Designing a helical minibinder against a DUF3703 protein

Target, a DUF3703 domain-containing protein from Pseudomonadota: MSKFAKNIAPYITEELAKSEETLRLGDPAKAFMHLENAHILGQESTYWHVKVHYLMLLWGLKQGNSKEVFGQVIRIIGAALLTSIKGVPVGNTGGSNVSPITPMPIKPEQAEIIAKAKENA

Starting binder: GEEEEEEEEEELFEFIEEAMEIILDELDEFEEDDDEDDFEDFFKDVFDHLLDIFFSLTFYFRSRRRN

The predicted pose of the binder on its target:
Amino acid sequence: MSKFAKNIAPYITEELAKSEETLRLGDPAKAFMHLENAHILGQESTYWHVKVHYLMLLWGLKQGNSKEVFGQVIRIIGAALLTSIKGVPVGNTGGSNVSPITPMPIKPEQAEIIAKAKENA
Amino acid sequence: GEEEEEEEEEELFEFIEEAMEIILDELDEFEEDDDEDDFEDFFKDVFDHLLDIFFSLTFYFRSRRRN
């Protein structure tokens, strides 16, 4: 695990625990929202990016949603590939705020956690 | 019947979990930004596991009559 991945892990695992509890209590939409929060926090770590998409795949499978499941397979491949290819044009590093596909809403608290985890890496 | 579908689903979950645990363990062992040659061997292995997952999912959803 990278240093960033280790620094961000406590915050991600908190969201994952909430997702599991919420799903067990019968609220799959809220459980997925916690997975989305985990995705926001961990998308710059290959390990967490792949793991969160895997958990989203399991969520889709439990819902019987084949489109979601196969969409997540594609996203797992993409997460592993993009991190393995150094020099993929993400733009210059002048603003590392580029979300690759669709910008997700990022709360100021999330942005601060991510920025601190990146600085200490 | 439904019992057979539940057994198929449980076997699918166990297979995917096992394959993903291997993938995640390999990611944990290889630091981000490590040597590209090491990442090439890693990605080949990961891709093989992802293909296995893909085909297992394909068979699973086909068995639920998708014609």

The site is mostly helical and hydrophobic. The binder's first helix runs along the target's T46 to K62, while its second covers the target's L61 and the stretch from S66 to L81. All structures here are modelled, and their effects on binding are computed from those models, not measured. Each variant is compared with the parent, the best design so far, and mutations always refer to the binder.

What does F47→L + L57→A do to the starting design?

Prediction: A gain, and this variant becomes the parent. On the second helix, L47 packs against the target's I77, where phenylalanine had no steady contact. A57 keeps the target's F70 but gives up L61 and V69. The binder's I16, M20 and E31 also add contacts, so smaller side chains may let the helices settle closer, though neither mutation is tested alone.

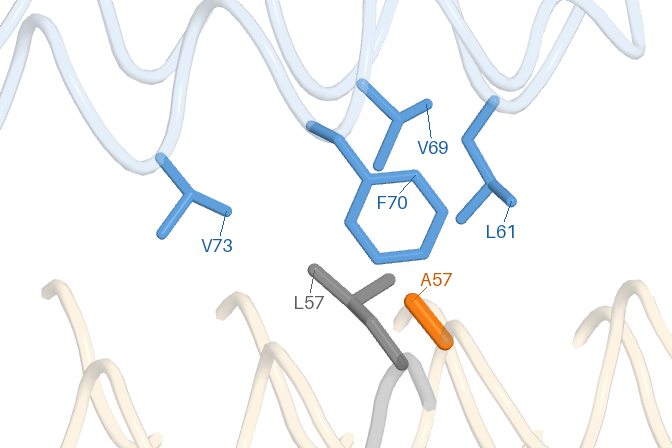
L57→A beside the target's L61, V69, F70 and V73, with the old side chain gray, the new one orange and target residues blue. Only one of the repeated predictions is pictured each time, with dashes for its possible hydrogen bonds; some don't hold up in repeat predictions, and the text doesn't count them.

What follows from F43→A?

Prediction: Another gain, and A43 is carried forward. The second-helix phenylalanine lay against the target's I77, A80 and L81, whereas alanine only grazes L81. The binder's neighboring F42 now packs on L81, suggesting that the ring at 43 was crowding this patch.

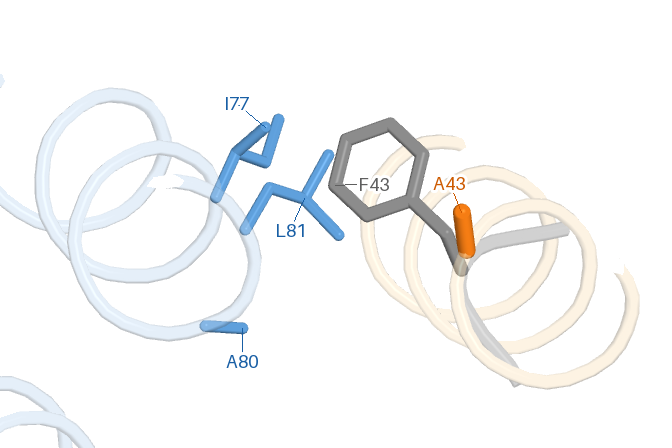
F43→A with the target's I77, A80 and L81.

How does E2→Q + F42→Y fare?

Prediction: A large loss, with no reliable bound arrangement. The binder's E2 had no steady target contact, and its F42 rested on the target's A80 and L81. Removing a charge and adding a hydroxyl are modest changes, and the contacts do not explain the result.

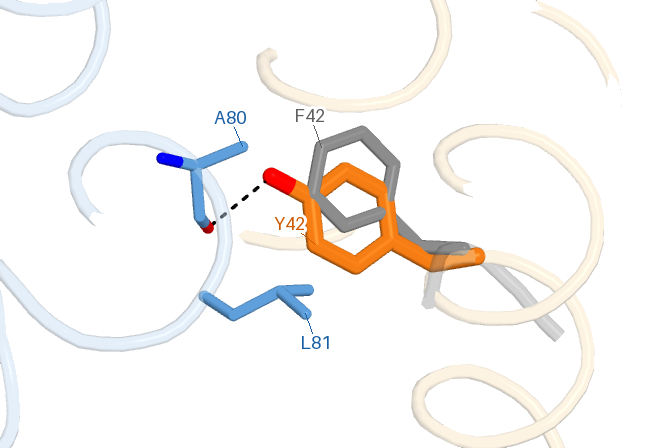
F42→Y with the target's A80 and L81.

What is the effect of Y60→F?

Prediction: Essentially no change, so the parent stays. Either ring, late in the second helix, packs on the target's L61, and the hydroxyl appears to add little.

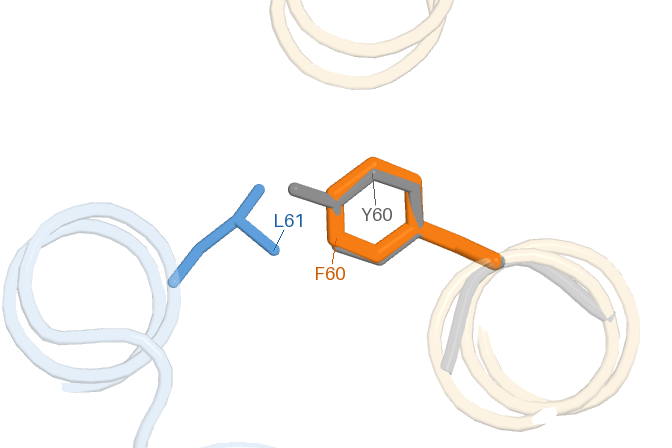
Y60→F with the target's L61.

What happens with E9→V + M20→F?

Prediction: The loss is large, and the model cannot place the binder with confidence. In the first helix, E9 only brushed the target's L61 and K62, while M20 reached both Y54 and I76 of the target. A rigid ring may fit between them less well than flexible methionine, but V9 could also be responsible.

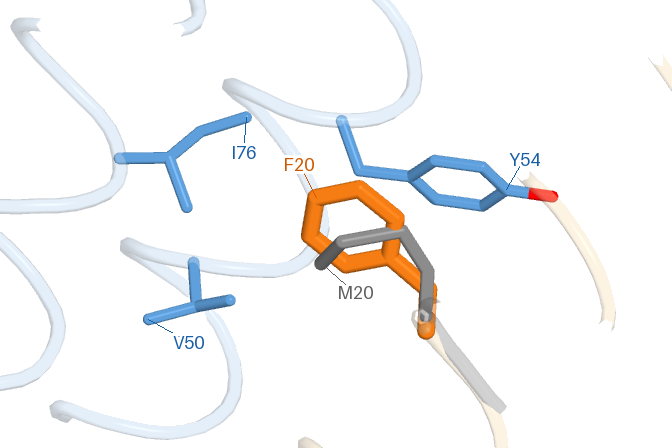
M20→F with the target's V50, Y54 and I76.

And F13→L + E17→P?

Prediction: A large loss, leaving the binding mode uncertain. The binder's F13 covered the target's L58, L61 and K62, and E17 lightly touched the target's Y54. Proline lacks the backbone NH needed for helical hydrogen bonding, so a disrupted first helix is a plausible cause, although the smaller L13 may contribute.

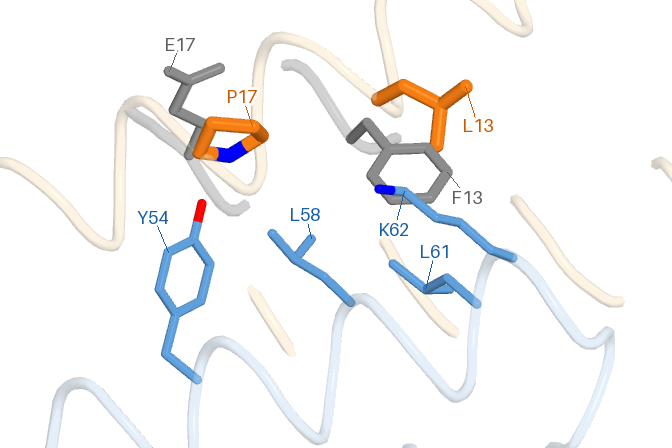
F13→L + E17→P with the target's Y54, L58, L61 and K62.

What comes of E17→K + L27→I + D28→E + F42→Y?

Prediction: A gain, and all four mutations enter the parent. Y42 keeps the packing on the target's A80 and L81 and adds a hydrogen bond to A80's backbone. K17 still just grazes the target's Y54, and I27 retains the target's T46, Y47 and V50. E28 stays on the target's Y47 but loses a backbone hydrogen bond to its M1. The new bond may help, but credit cannot be assigned. Tyrosine at 42 is evidently acceptable here, despite the earlier loss alongside Q2.

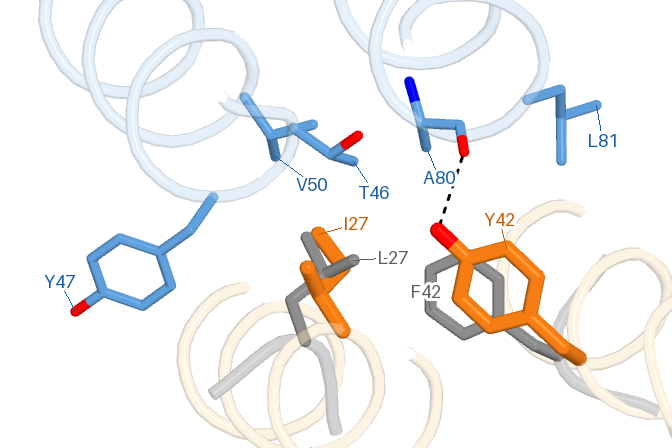
L27→I and F42→Y with the target's T46, Y47, V50, A80 and L81.

Does D52→L alter the outcome?

Prediction: No appreciable change, and D52 stays. Neither side chain at this second-helix position contacts the target steadily, so the added hydrophobic surface presumably has nothing to bury against.

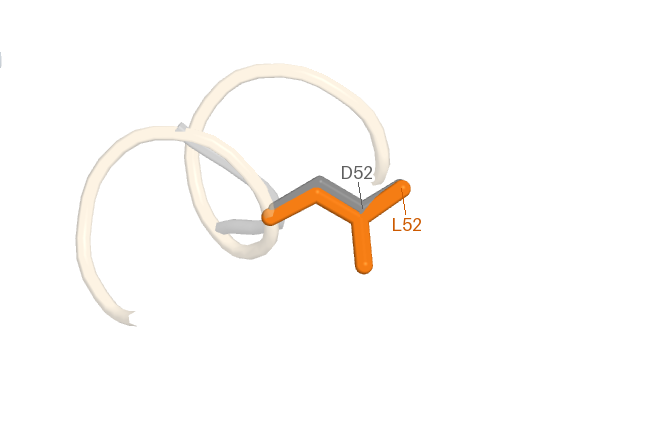
D52→L, with no target residue near enough to be drawn.

How does L12→M + F13→D + F39→M + L50→W compare?

Prediction: It brings a large loss. M12 and D13 only skim the target's L61, where both predecessors packed, and D13 also gives up the target's L58 and K62. M39 loses the target's L81. W50 keeps the target's V73, I76 and I77 and hydrogen-bonds to V73's backbone, while other contacts come and go. Thinner hydrophobic packing and a charge beside the target's leucines probably outweigh the additions.

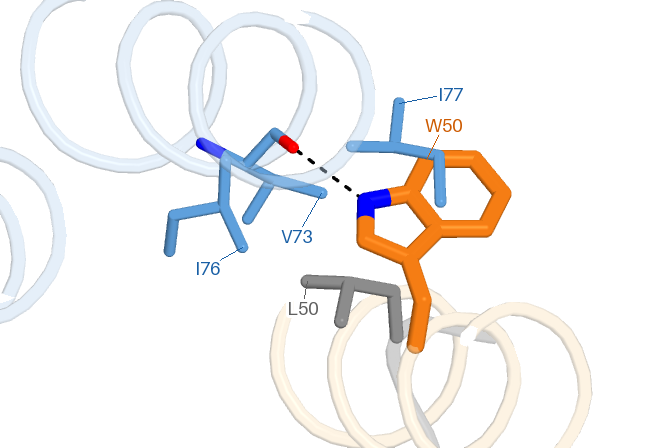
L50→W with the target's V73, I76 and I77.

What about E31→A + L47→M + Y60→F + F61→I?

Prediction: A large loss, without a dependable model of the complex. The binder's E31 lightly touched the target's M1, S2, T46 and Y47, its L47 met I77, and its Y60 met L61. Its F61 spanned the target's L61, G64, S66, V69 and F70. Y60→F was neutral earlier, and losing the broad ring at 61 is a reasonable suspect among the rest.

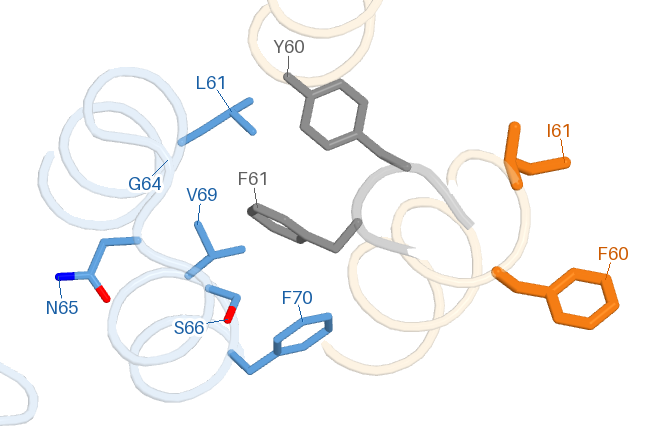
F61→I and Y60→F, laid onto the parent's pose, with the target's L61, G64, N65, S66, V69 and F70.

Where does F54→A + Y60→F leave the design?

Prediction: About level, so neither is kept. A54 only brushes the target's F70 and V73, where the second-helix ring packed on F70, and F60 still meets the target's L61. The ring at 54 seems dispensable, perhaps because the binder's A57 and F61 also cover F70.

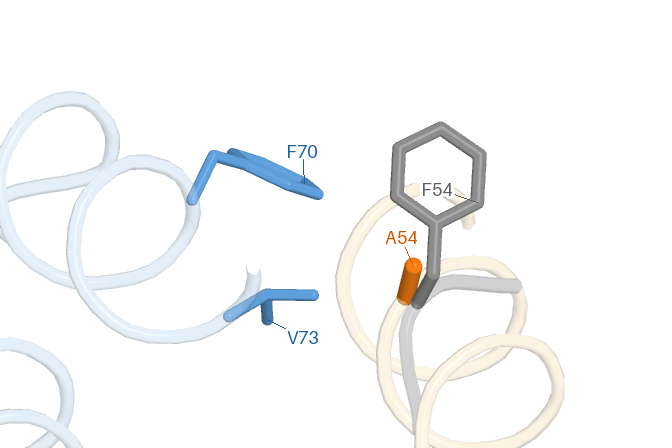
F54→A with the target's F70 and V73.

What does Y60→F do alone in this parent?

Prediction: Again no real change, and tyrosine stays. Packing on the target's L61 persists with or without the hydroxyl.

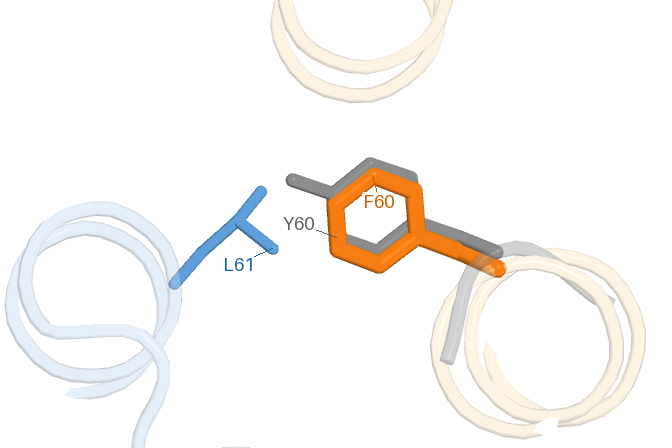
Y60→F beside the target's L61.

What results from F61→M?

Prediction: A large loss from one mutation. Methionine keeps the target's L61, G64 and S66 but no longer packs on its V69 or F70. Farther away, the binder's I16, V46 and L50 lose the target's L57, A80 and V73, respectively. The flat ring seems to fill this spot and seat the whole binder in a way that a slimmer chain cannot.

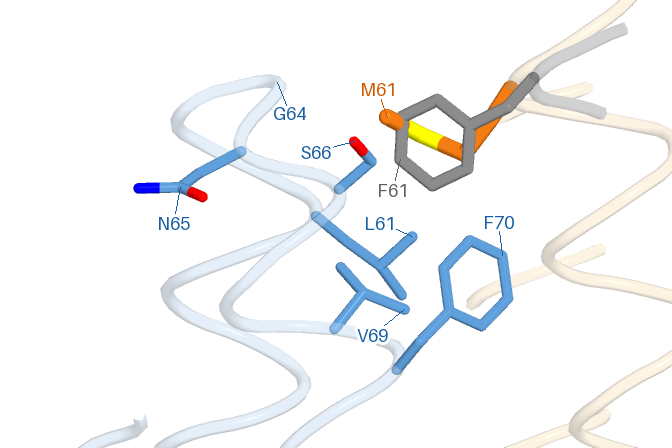
F61→M with the target's L61, G64, N65, S66, V69 and F70.

How does L50→Y + I53→A turn out?

Prediction: The model finds no convincing placement, a large loss. Midway along the second helix, L50 sat against the target's V73, I76 and I77, and I53 grazed the target's L57 and V73. Tyrosine may be too bulky or polar for this aliphatic patch, though trimming I53 could matter too.

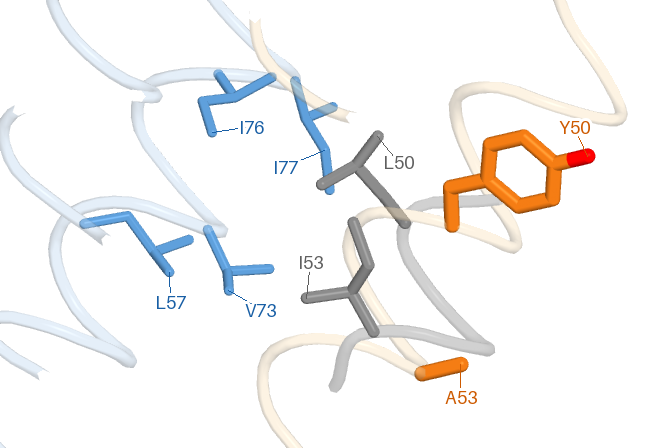
L50→Y + I53→A, laid onto the parent's pose, with the target's L57, V73, I76 and I77.

What is expected of L12→W + Y42→M + V46→A + L50→F?

Prediction: A large loss, with the binder's position unresolved. In the parent, L12 packs on the target's L61, Y42 and V46 share its A80, and L50 meets its V73, I76 and I77. Methionine cannot supply Y42's hydroxyl, and alanine has less reach than valine. Every aromatic tried at 50 accompanies a large loss, suggesting that leucine fits better, but none is tested alone.

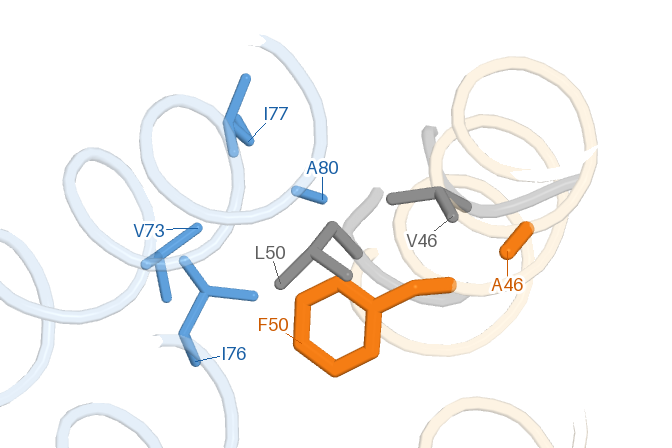
L50→F and V46→A with the target's V73, I76, I77 and A80.

What does F13→M + T58→S produce?

Prediction: Little change, and the parent stands. M13 keeps the target's L61 and K62 but loses L58, while S58 packs on the target's F70, which threonine only grazed. The binder's V46 and L50 lose the target's A80 and V73, respectively. Position 13 apparently tolerates a long nonpolar chain, at least alongside S58.

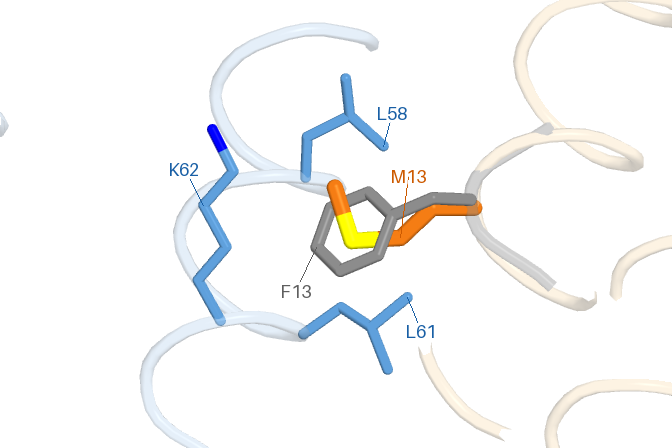
F13→M with the target's L58, L61 and K62.

The best design carries E17→K + L27→I + D28→E + F42→Y + F43→A + F47→L + L57→A. It shows a large predicted gain over the start and a confidently modelled interface.

Final binder: GEEEEEEEEEELFEFIKEAMEIILDEIEEFEEDDDEDDFEDYAKDVLDHLLDIFFSATFYFRSRRRN

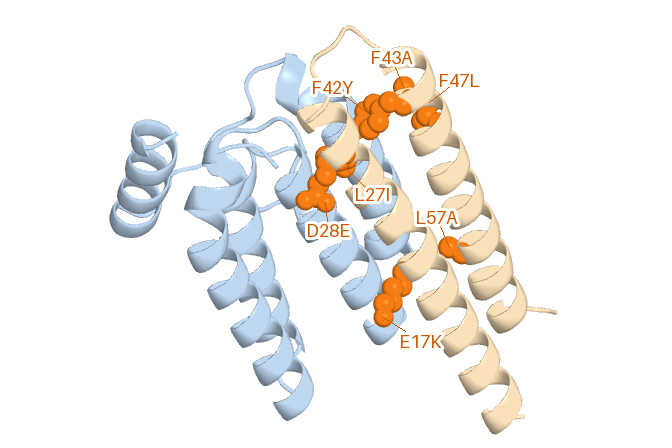
The whole final complex, with the target pale blue, the binder pale orange and side chains that differ from the start as orange spheres.

Against this target, the predictions favor two helices with a closely fitted hydrophobic face. On the first, the binder's L12, F13, I16, M20, L24 and I27 carry the contacts from the target's L61 back to T46. On the second, the clearest preferences are phenylalanine at 61, against the target's V69 and F70, and a small residue in place of the ring at 43. With less certainty, they favor leucine at 47 and 50 for the target's patch around I77, alanine at 57, and tyrosine at 42 to reach the target's A80 backbone. Binder positions 52 and 54 look permissive, and either tyrosine or phenylalanine serves at 60. The predictions argue against methionine at 61 and, from combined mutations only, against proline within the first helix, aspartate at 13, and aromatic rings at 20 or 50.